The binder covers a largely helical face of a putative pterin-4-alpha-carbinolamine dehydratase from Pseudomonadota. Aromatic and aliphatic side chains run along this surface, with polar and charged residues beside them and a strand at one edge.

Target sequence: MLELLSTDARAALAASGWAPTAGRDAIRKRYQFADFNAAFSFMTRVALKAELMNHHPEWSNSWNVVDITLSTHDANGLTSHDETLAHFIDKAARIAN

Starting minibinder, 63 residues: GEYTIEFEYESKKSGKKAYFTIYVDDNKNVRLIVDSLEFDLDEEDKEEIVEEAKAAVNKVLSR

Computed backbone of the complex, before any changes:
Amino acid sequence: MLELLSTDARAALAASGWAPTAGRDAIRKRYQFADFNAAFSFMTRVALKAELMNHHPEWSNSWNVVDITLSTHDANGLTSHDETLAHFIDKAARIAN
Amino acid sequence: GEYTIEFEYESKKSGKKAYFTIYVDDNKNVRLIVDSLEFDLDEEDKEEIVEEAKAAVNKVLSR
Repeated sequence: MLELLSTDARAALAASGWAPTAGRDAIRKRYQFADFNAAFSFMTRVALKAELMNHHPEWSNSWNVVDITLSTHDANGLTSHDETLAHFIDKAARIAN
Repeated sequence: GEYTIEFEYESKKSGKKAYFTIYVDDNKNVRLIVDSLEFDLDEEDKEEIVEEAKAAVNKVLSR
């Protein structure tokens, strides 16, 4: 059984800007880039990592903005998969900026 | 309008392939799907994929 994240792990994610959502156990972060090409490059890198992990974000894009929500559906909450992907996404955002 | 791009990447090192579908509209909203990935990508592969995918998208947008 995949375990839900500890209170300490959740606090670390919040400190990195991943806000808890209302209504379900998920975290969300909004990224804004200089232009569409930067946002697309970011999304491409995240999509590749998500496929290798077989763990995919819920996300939307509008021009230079990407909005990302993470949760583990099978666990009805946040797991280490969400934590791992969140860290990768933050790294990818620094590279695209 | 909305455009669909089918995009194939082949690694120079291994010859292994990855396949992608990109949906993009005139407002530059995108959805990228990895259809098939045969291998772990290194940073060079990822950078090449990003550049090739950007070029393909920019070609259909012509802006």

At the start, the binder's third strand lies against the target's Asn61 and continues across the helical face, from Phe36 and Phe40 to Leu48 and Leu52. The binder's helix packs alongside it. All structures here are predicted, and every binding outcome is computed from their interfaces rather than measured. Each variant is made from, and compared with, the best design so far, called the baseline.

## Variant 1: Ala53→Tyr

With Ala53→Tyr, the binder is expected to bind far less tightly. Ala53, in the binder's helix, rests on the target's Phe40, and the variant cannot be placed reliably on the target. A site that fits a methyl group probably has too little room for a phenol ring. Alanine stays.

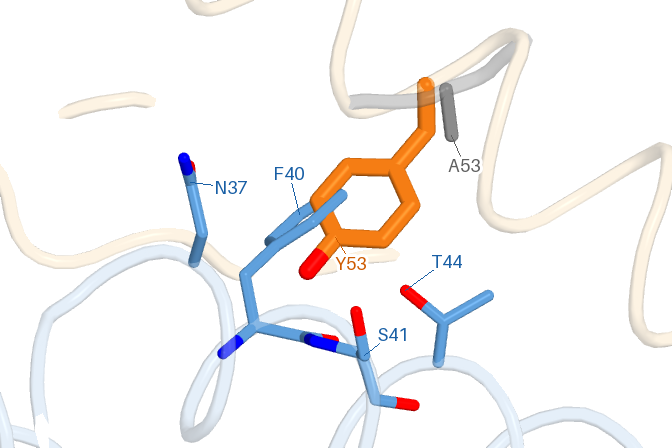
Ala53→Tyr is overlaid on the baseline pose, with the old side chain gray, the new one orange, and target Asn37, Phe40, Ser41 and Thr44 blue. The close-ups each come from a single predicted structure, whose polar contacts are dashed; some don't hold up in repeat predictions, and the text doesn't count them.

## Variant 2: Leu41→Gly

Leu41→Gly is predicted to strongly disfavor complex formation. Leu41 reaches from a binder loop to the target's Leu48, whereas the glycine variant has no convincing bound arrangement. Glycine removes the hydrophobic side chain and frees the backbone, and either effect could be responsible. The substitution is dropped.

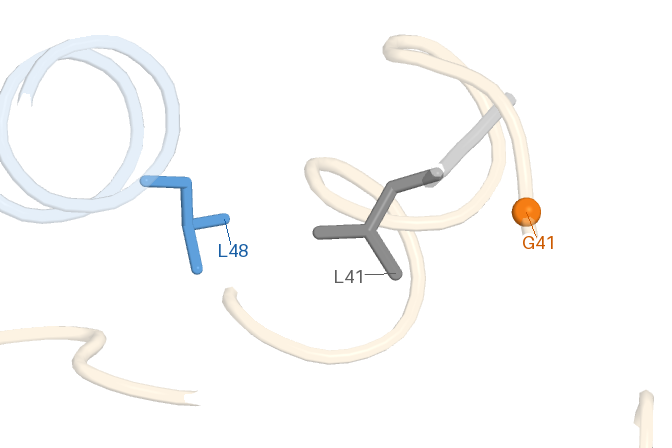
Leu41→Gly is superimposed on the baseline pose beside target Leu48.

## Variant 3: Glu47→Lys

With Glu47→Lys in place, the modelled binder plausibly binds the target much worse. Glu47, on the binder's helix, only grazes the target's Arg45, yet the docking becomes uncertain with lysine. Repulsion between the new positive charge and the arginine is a reasonable explanation, since charges interact without close packing. Glutamate is retained.

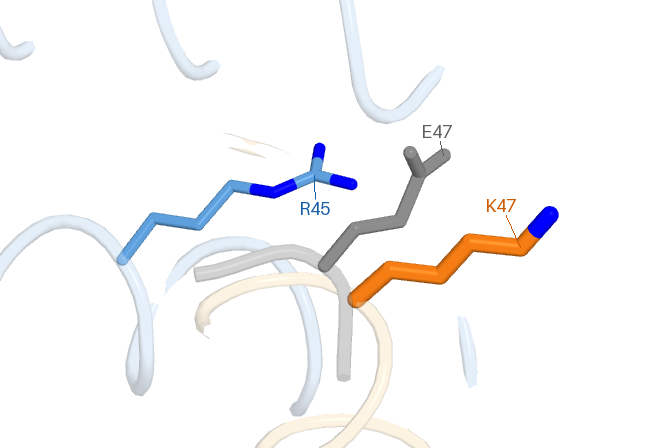
Glu47→Lys is shown with target Arg45.

## Variant 4: Lys28→Ser/Asn29→Gln/Ile49→Glu/Lys54→Thr

The Lys28→Ser/Asn29→Gln/Ile49→Glu/Lys54→Thr variant is computed to bind far more weakly than the baseline. In the binder's third strand, Lys28 lies against target Phe36 and Trp63, while Asn29 has only marginal contact. In its helix, Ile49 meets target Leu48, and Lys54 covers target Asn37 and Phe40.

No dependable complex emerges, and the set is discarded. Shortening the lysines may cost packing, and glutamate brings a charge to a hydrophobic contact, but these effects cannot be separated.

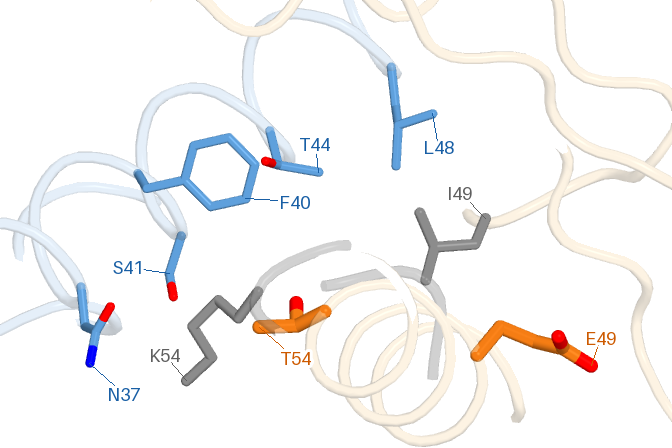
Lys54→Thr and Ile49→Glu are laid onto the baseline pose with target Asn37, Phe40, Ser41, Thr44 and Leu48.

## Variant 5: Leu32→Ile

With Leu32→Ile, the binder is expected to bind much more tightly. Leu32, in the binder's third strand, touches the target's Phe40 and Thr44. Isoleucine keeps those contacts and also reaches target Met43 and Ala47. Elsewhere, binder Lys28 gains a backbone hydrogen bond to target Asn61, and binder Asn58 gains a hydrogen bond to target Asn37.

Isoleucine is the same size as leucine but branches closer to the backbone, a shape that suits strands. It may both fit this surface better and steady the pairing with the target's strand. This variant becomes the baseline.

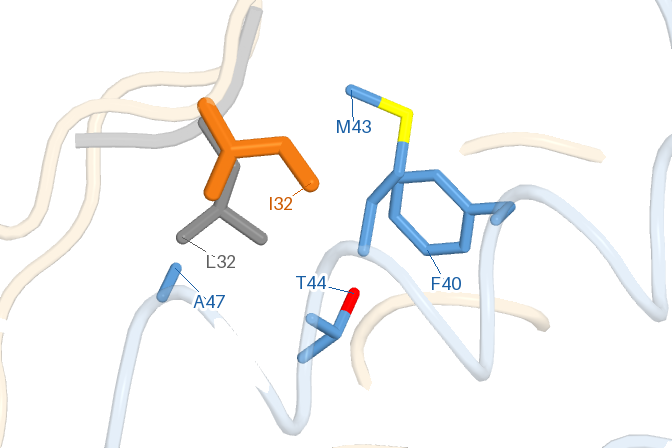
Leu32→Ile appears among target Phe40, Met43, Thr44 and Ala47.

## Variant 6: Ile49→Trp

Ile49→Trp is predicted to weigh heavily against complex formation. Ile49 in the binder's helix sits against the target's Leu48, and tryptophan leaves the binder without a well-defined placement. The indole is still hydrophobic but is probably too bulky for this space. Isoleucine stays.

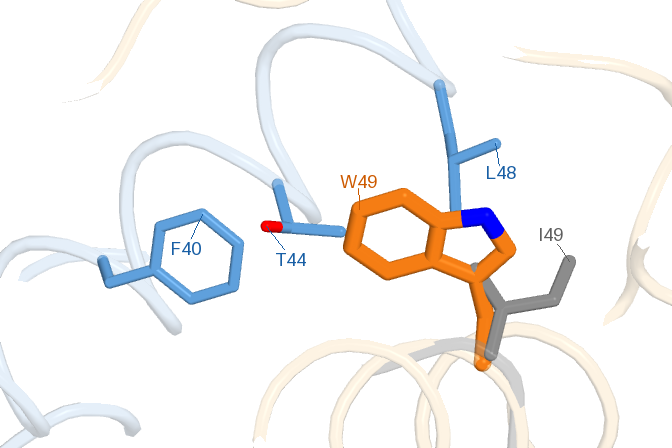
Ile49→Trp is overlaid on the baseline pose near target Phe40, Thr44 and Leu48.

## Variant 7: Ile22→Val/Asn27→Ile/Lys54→Leu/Asn58→Glu

Carrying Ile22→Val/Asn27→Ile/Lys54→Leu/Asn58→Glu, the binder is modelled as binding the target far worse. Ile22 in the binder's second strand contacts target Phe40, and its loop residue Asn27 brushes target Trp63. On the binder's helix, Lys54 leans on target Asn37 and Phe40, and Asn58 hydrogen-bonds to the same asparagine.

The variant's bound geometry is uncertain. Thinner packing over target Phe40 or a disturbed hydrogen bond could contribute, though no single substitution can be blamed. The baseline is unchanged.

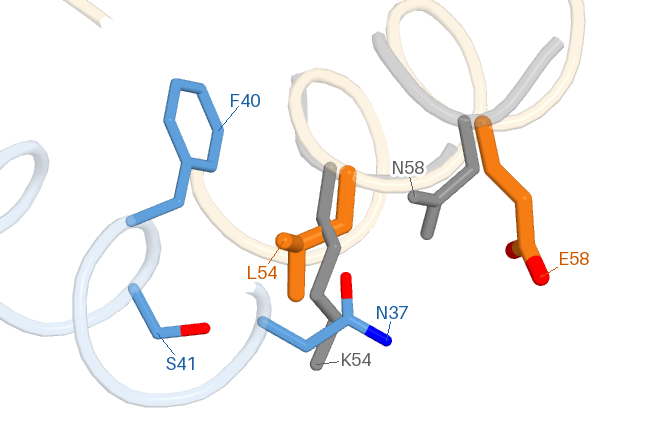
Lys54→Leu and Asn58→Glu are superimposed on the baseline pose with target Asn37, Phe40 and Ser41.

## Variant 8: Val50→Leu

The Val50→Leu variant is computed to bind much more weakly than the baseline. Val50, in the binder's helix, nestles against the target's Ser41, Thr44 and Arg45. Leucine adds just one carbon, yet no trustworthy complex results. The helices may approach too closely here for a longer side chain, and valine is kept.

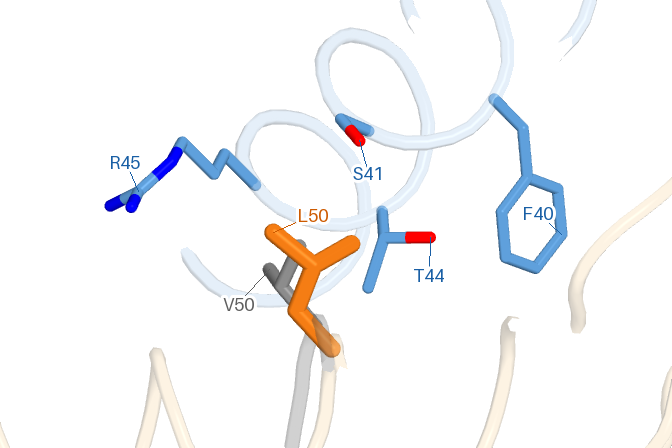
Val50→Leu is shown against target Phe40, Ser41, Thr44 and Arg45.

## Variant 9: Val34→Glu/Phe39→Leu/Val57→Glu/Asn58→Met

With Val34→Glu/Phe39→Leu/Val57→Glu/Asn58→Met, the binder is expected to bind far less tightly. Val34 in its third strand meets target Ala47 and Glu51, and its loop residue Phe39 skims target Leu52. In its helix, Val57 covers target Phe36 and Phe40, while Asn58 hydrogen-bonds to target Asn37.

The prediction settles on no clear binding mode. One new glutamate would lie near a like charge and the other against aromatic rings, while methionine lacks asparagine's hydrogen-bonding amide. Any of these could matter, and the whole set is dropped.

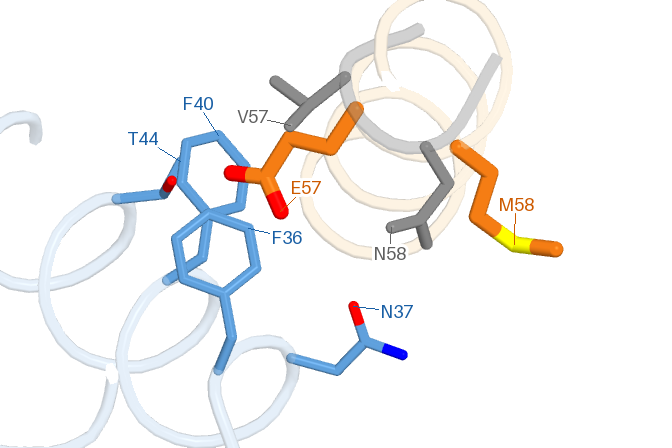
Val57→Glu and Asn58→Met are laid onto the baseline pose beside target Phe36, Asn37, Phe40 and Thr44.

## Variant 10: Lys28→Leu

Lys28→Leu is predicted to sharply disfavor complex formation. Lys28, in the binder's third strand, lies along target Phe36 and Trp63 and makes a backbone hydrogen bond to target Asn61. The leucine variant cannot be docked with confidence. Aromatic rings can pair well with a long, flexible side chain ending in a positive charge, which may be why a branched hydrophobe is a poor replacement. The baseline stands.

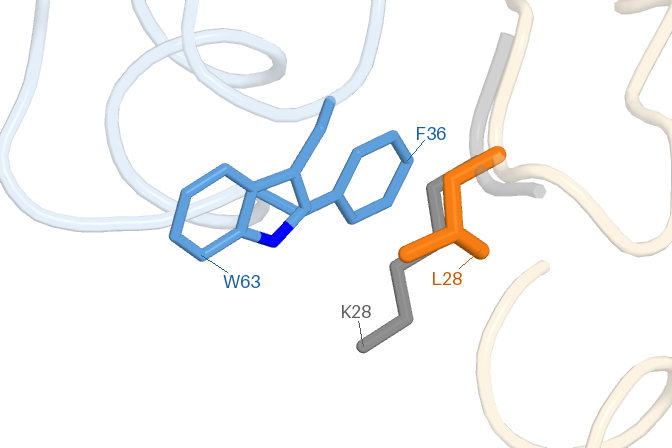
Lys28→Leu appears next to target Phe36 and Trp63.

## Variant 11: Asn29→Thr

With Asn29→Thr in place, the modelled binder plausibly binds the target better. Asn29, in the binder's third strand, lightly touches target Asn61, Ser62 and Trp63, and threonine keeps only the faint contact with Asn61. The contacts do not explain the gain, although threonine's preference for strands might steady this segment. The substitution is carried forward.

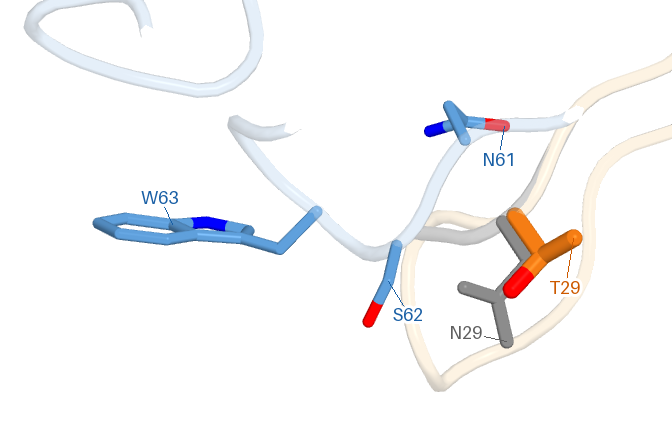
Asn29→Thr is shown with target Asn61, Ser62 and Trp63.

## Variant 12: Lys28→Arg/Phe39→Glu/Ala53→Ser/Lys54→Leu

The Lys28→Arg/Phe39→Glu/Ala53→Ser/Lys54→Leu variant is computed to bind more strongly than the baseline. In the binder's third strand, Arg28 preserves the packing against target Phe36 and Trp63 and the backbone bond to target Asn61. Binder loop position 39 has no persistent contact before or after. In the binder's helix, Ser53 still meets target Phe40, and Leu54 takes over lysine's contacts with target Asn37 and Phe40. Binder Leu37 replaces binder Leu41 against target Leu48, and binder Ile32 loses touch with target Ala47.

Arginine remains long and cationic, serine remains small, and leucine offers a nonpolar surface to an aromatic ring. All seem compatible with the site, but none can be credited individually. Lys54→Leu also occurs in the much weaker variant 7, so its context matters. All four substitutions enter the baseline.

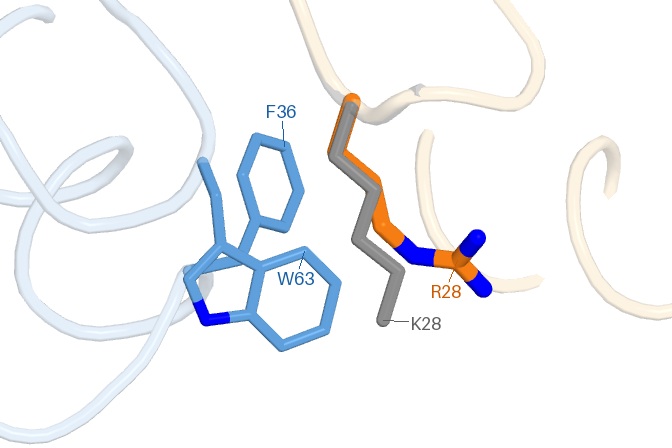
Lys28→Arg is drawn beside target Phe36 and Trp63.

## Variant 13: Glu47→Asp

With Glu47→Asp, the binder is expected to bind about as tightly as before. In the current baseline, Glu47 on the binder's helix forms a salt bridge with target Arg45, and the shorter aspartate does too. Together with the lysine result, this suggests that charge matters more than length here. Glutamate stays.

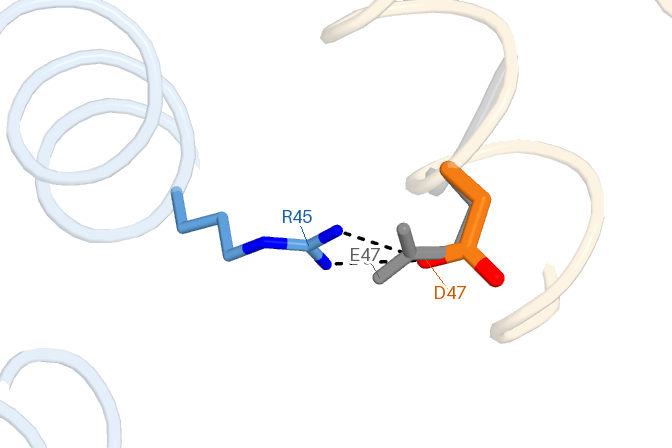
Glu47→Asp appears with target Arg45.

## Variant 14: Val30→Ala/Val34→Lys/Val57→Ala/Leu61→Val

Val30→Ala/Val34→Lys/Val57→Ala/Leu61→Val is predicted to greatly disfavor complex formation. In the binder's third strand, Val30 fits against target Phe36, Phe40 and Met43, and Val34 against target Ala47 and Glu51. In its helix, Val57 covers the same phenylalanines, while Leu61 just reaches target Phe36.

The variant has no reliable placement and is set aside. The alanines would probably leave the aromatic patch poorly covered, although the other substitutions may share responsibility.

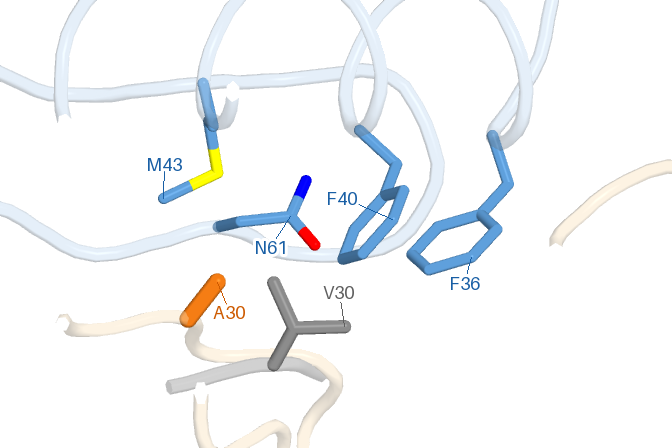
Val30→Ala is shown among target Phe36, Phe40, Met43 and Asn61.

## Variant 15: Val30→Arg

With Val30→Arg in place, the binder is modelled as binding the target much worse. Binder Val30 combines hydrophobic contact with target Phe36, Phe40 and Met43 and a backbone hydrogen bond to target Asn61. Arginine yields no credible bound structure. A long, charged side chain is probably hard to bury here without displacing the strand, and valine is retained.

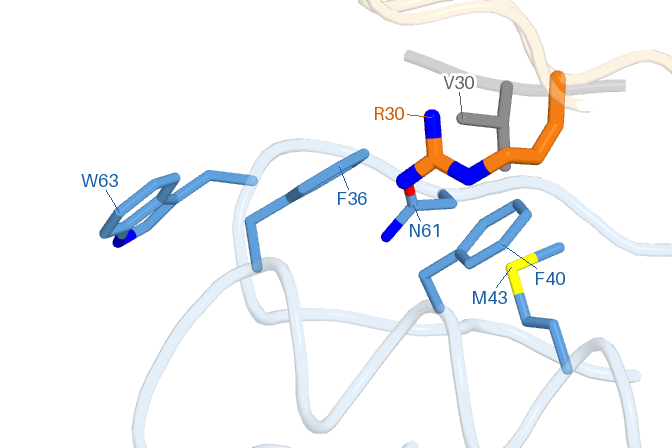
Val30→Arg is drawn with target Phe36, Phe40, Met43, Asn61 and Trp63.

## Variant 16: Lys46→Val

The Lys46→Val variant is computed to bind about as strongly as the baseline. Lys46, in the binder's helix, rests on target Leu48, and valine touches both that residue and target Arg45. Binder Ile32 regains target Ala47, while binder Val50 loses target Arg45. The packing seems to be redistributed without net benefit, and lysine stays.

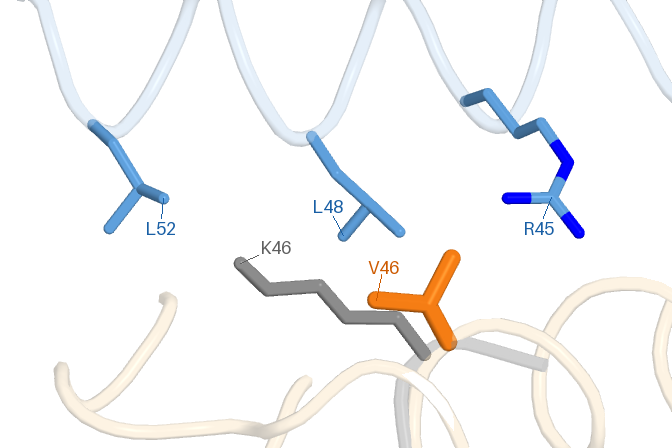
Lys46→Val appears near target Arg45, Leu48 and Leu52.

## Variant 17: Asn27→Ser

With Asn27→Ser, the binder is expected to bind roughly as tightly as the baseline. Either residue in this binder loop makes only glancing contact with target Trp63. Exchanging small polar side chains at the rim probably changes little, and the substitution is not adopted.

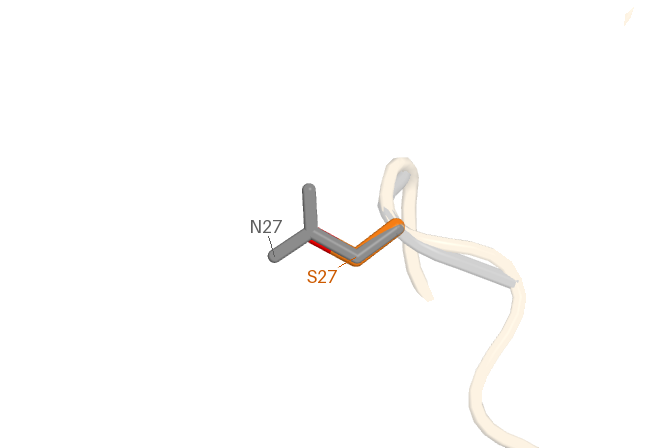
Asn27→Ser is shown with no target residue close enough to be drawn.

## Variant 18: Val24→Gly

Val24→Gly is predicted to disfavor complex formation. Val24, in the binder's second strand, only brushes target Phe36, and glycine has no lasting contact. Farther away, binder Phe20, Lys46 and Ile49 all lose their packing against target Leu48, while binder Val34 picks up that leucine and binder Asp40 meets target Leu52. These distant shifts suggest that valine supports the binder's sheet and thereby helps position other residues. Valine is kept.

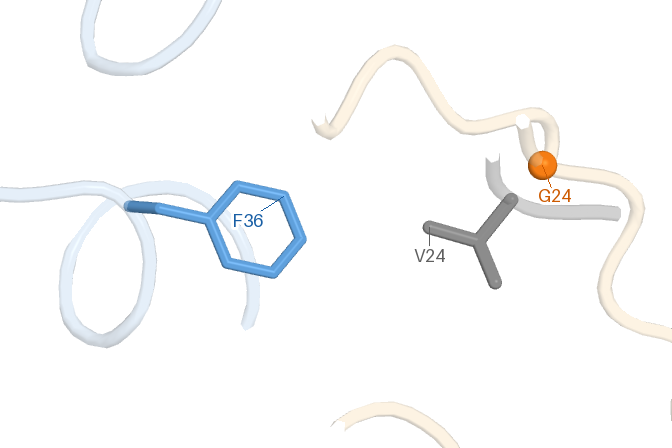
Val24→Gly is drawn beside target Phe36.

## Variant 19: Lys46→Gln

With Lys46→Gln in place, the modelled binder plausibly binds the target about the same. Glutamine in the binder's helix lies against target Leu48 as lysine does. Since valine is also tolerated, this contact appears not to need a positive charge. The baseline is unchanged.

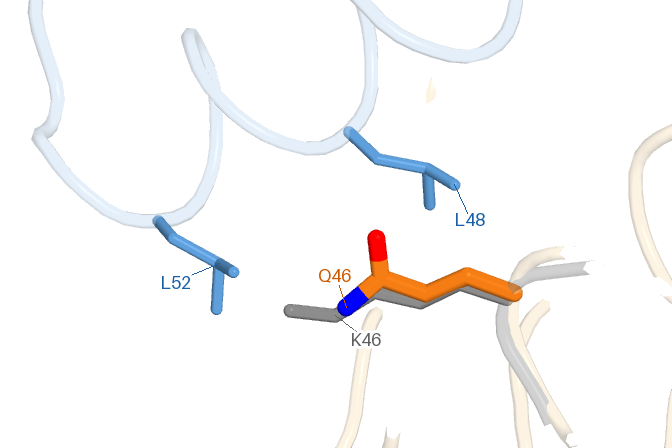
Lys46→Gln is shown with target Leu48 and Leu52.

## Final design

The best design overall is variant 12, which is predicted to bind far better than the starting binder. It differs from the start by Lys28→Arg/Asn29→Thr/Leu32→Ile/Phe39→Glu/Ala53→Ser/Lys54→Leu.

Final sequence: GEYTIEFEYESKKSGKKAYFTIYVDDNRTVRIIVDSLEEDLDEEDKEEIVEESLAAVNKVLSR

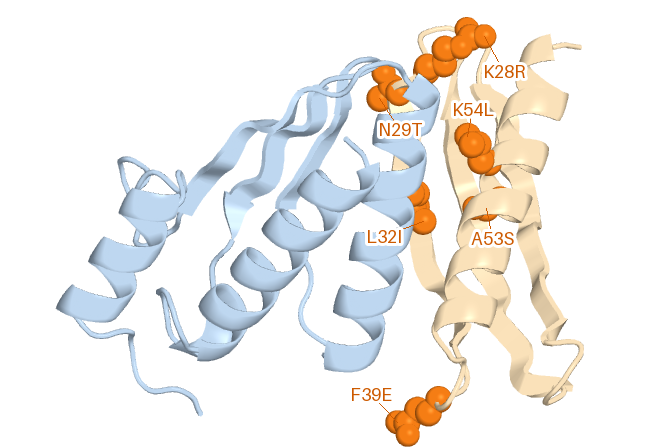
The whole final complex has the target in pale blue, the binder in pale orange, and side chains that differ from the start as orange spheres.

## What the target wants

The predictions favor closely fitted hydrophobic cover over the target's Phe36, Phe40 and Met43, supplied by binder Ile22, Val30, Ile32, Leu54 and Val57. Binder Phe20, Val34, Leu37 and Ile49 continue that cover over the region around target Ala47 and Leu48. In the binder's third strand, β-branched residues do well: Ile32 and Thr29 each improve predicted binding in a single substitution, and the neighboring positions 28 and 30 make backbone hydrogen bonds to target Asn61.

At the edges, the models favor lysine or arginine at binder position 28 against target Phe36 and Trp63, and an acidic residue at binder position 47 opposite target Arg45. They also retain a hydrogen bond from binder Asn58 to target Asn37. Binder positions 27 and 46 tolerate the single substitutions tried.

On the binder, the predictions argue against large side chains at 49 and 53, even a modest extension at 50, a positive charge at 30 or 47, leucine at 28, and glycine at 24 or 41.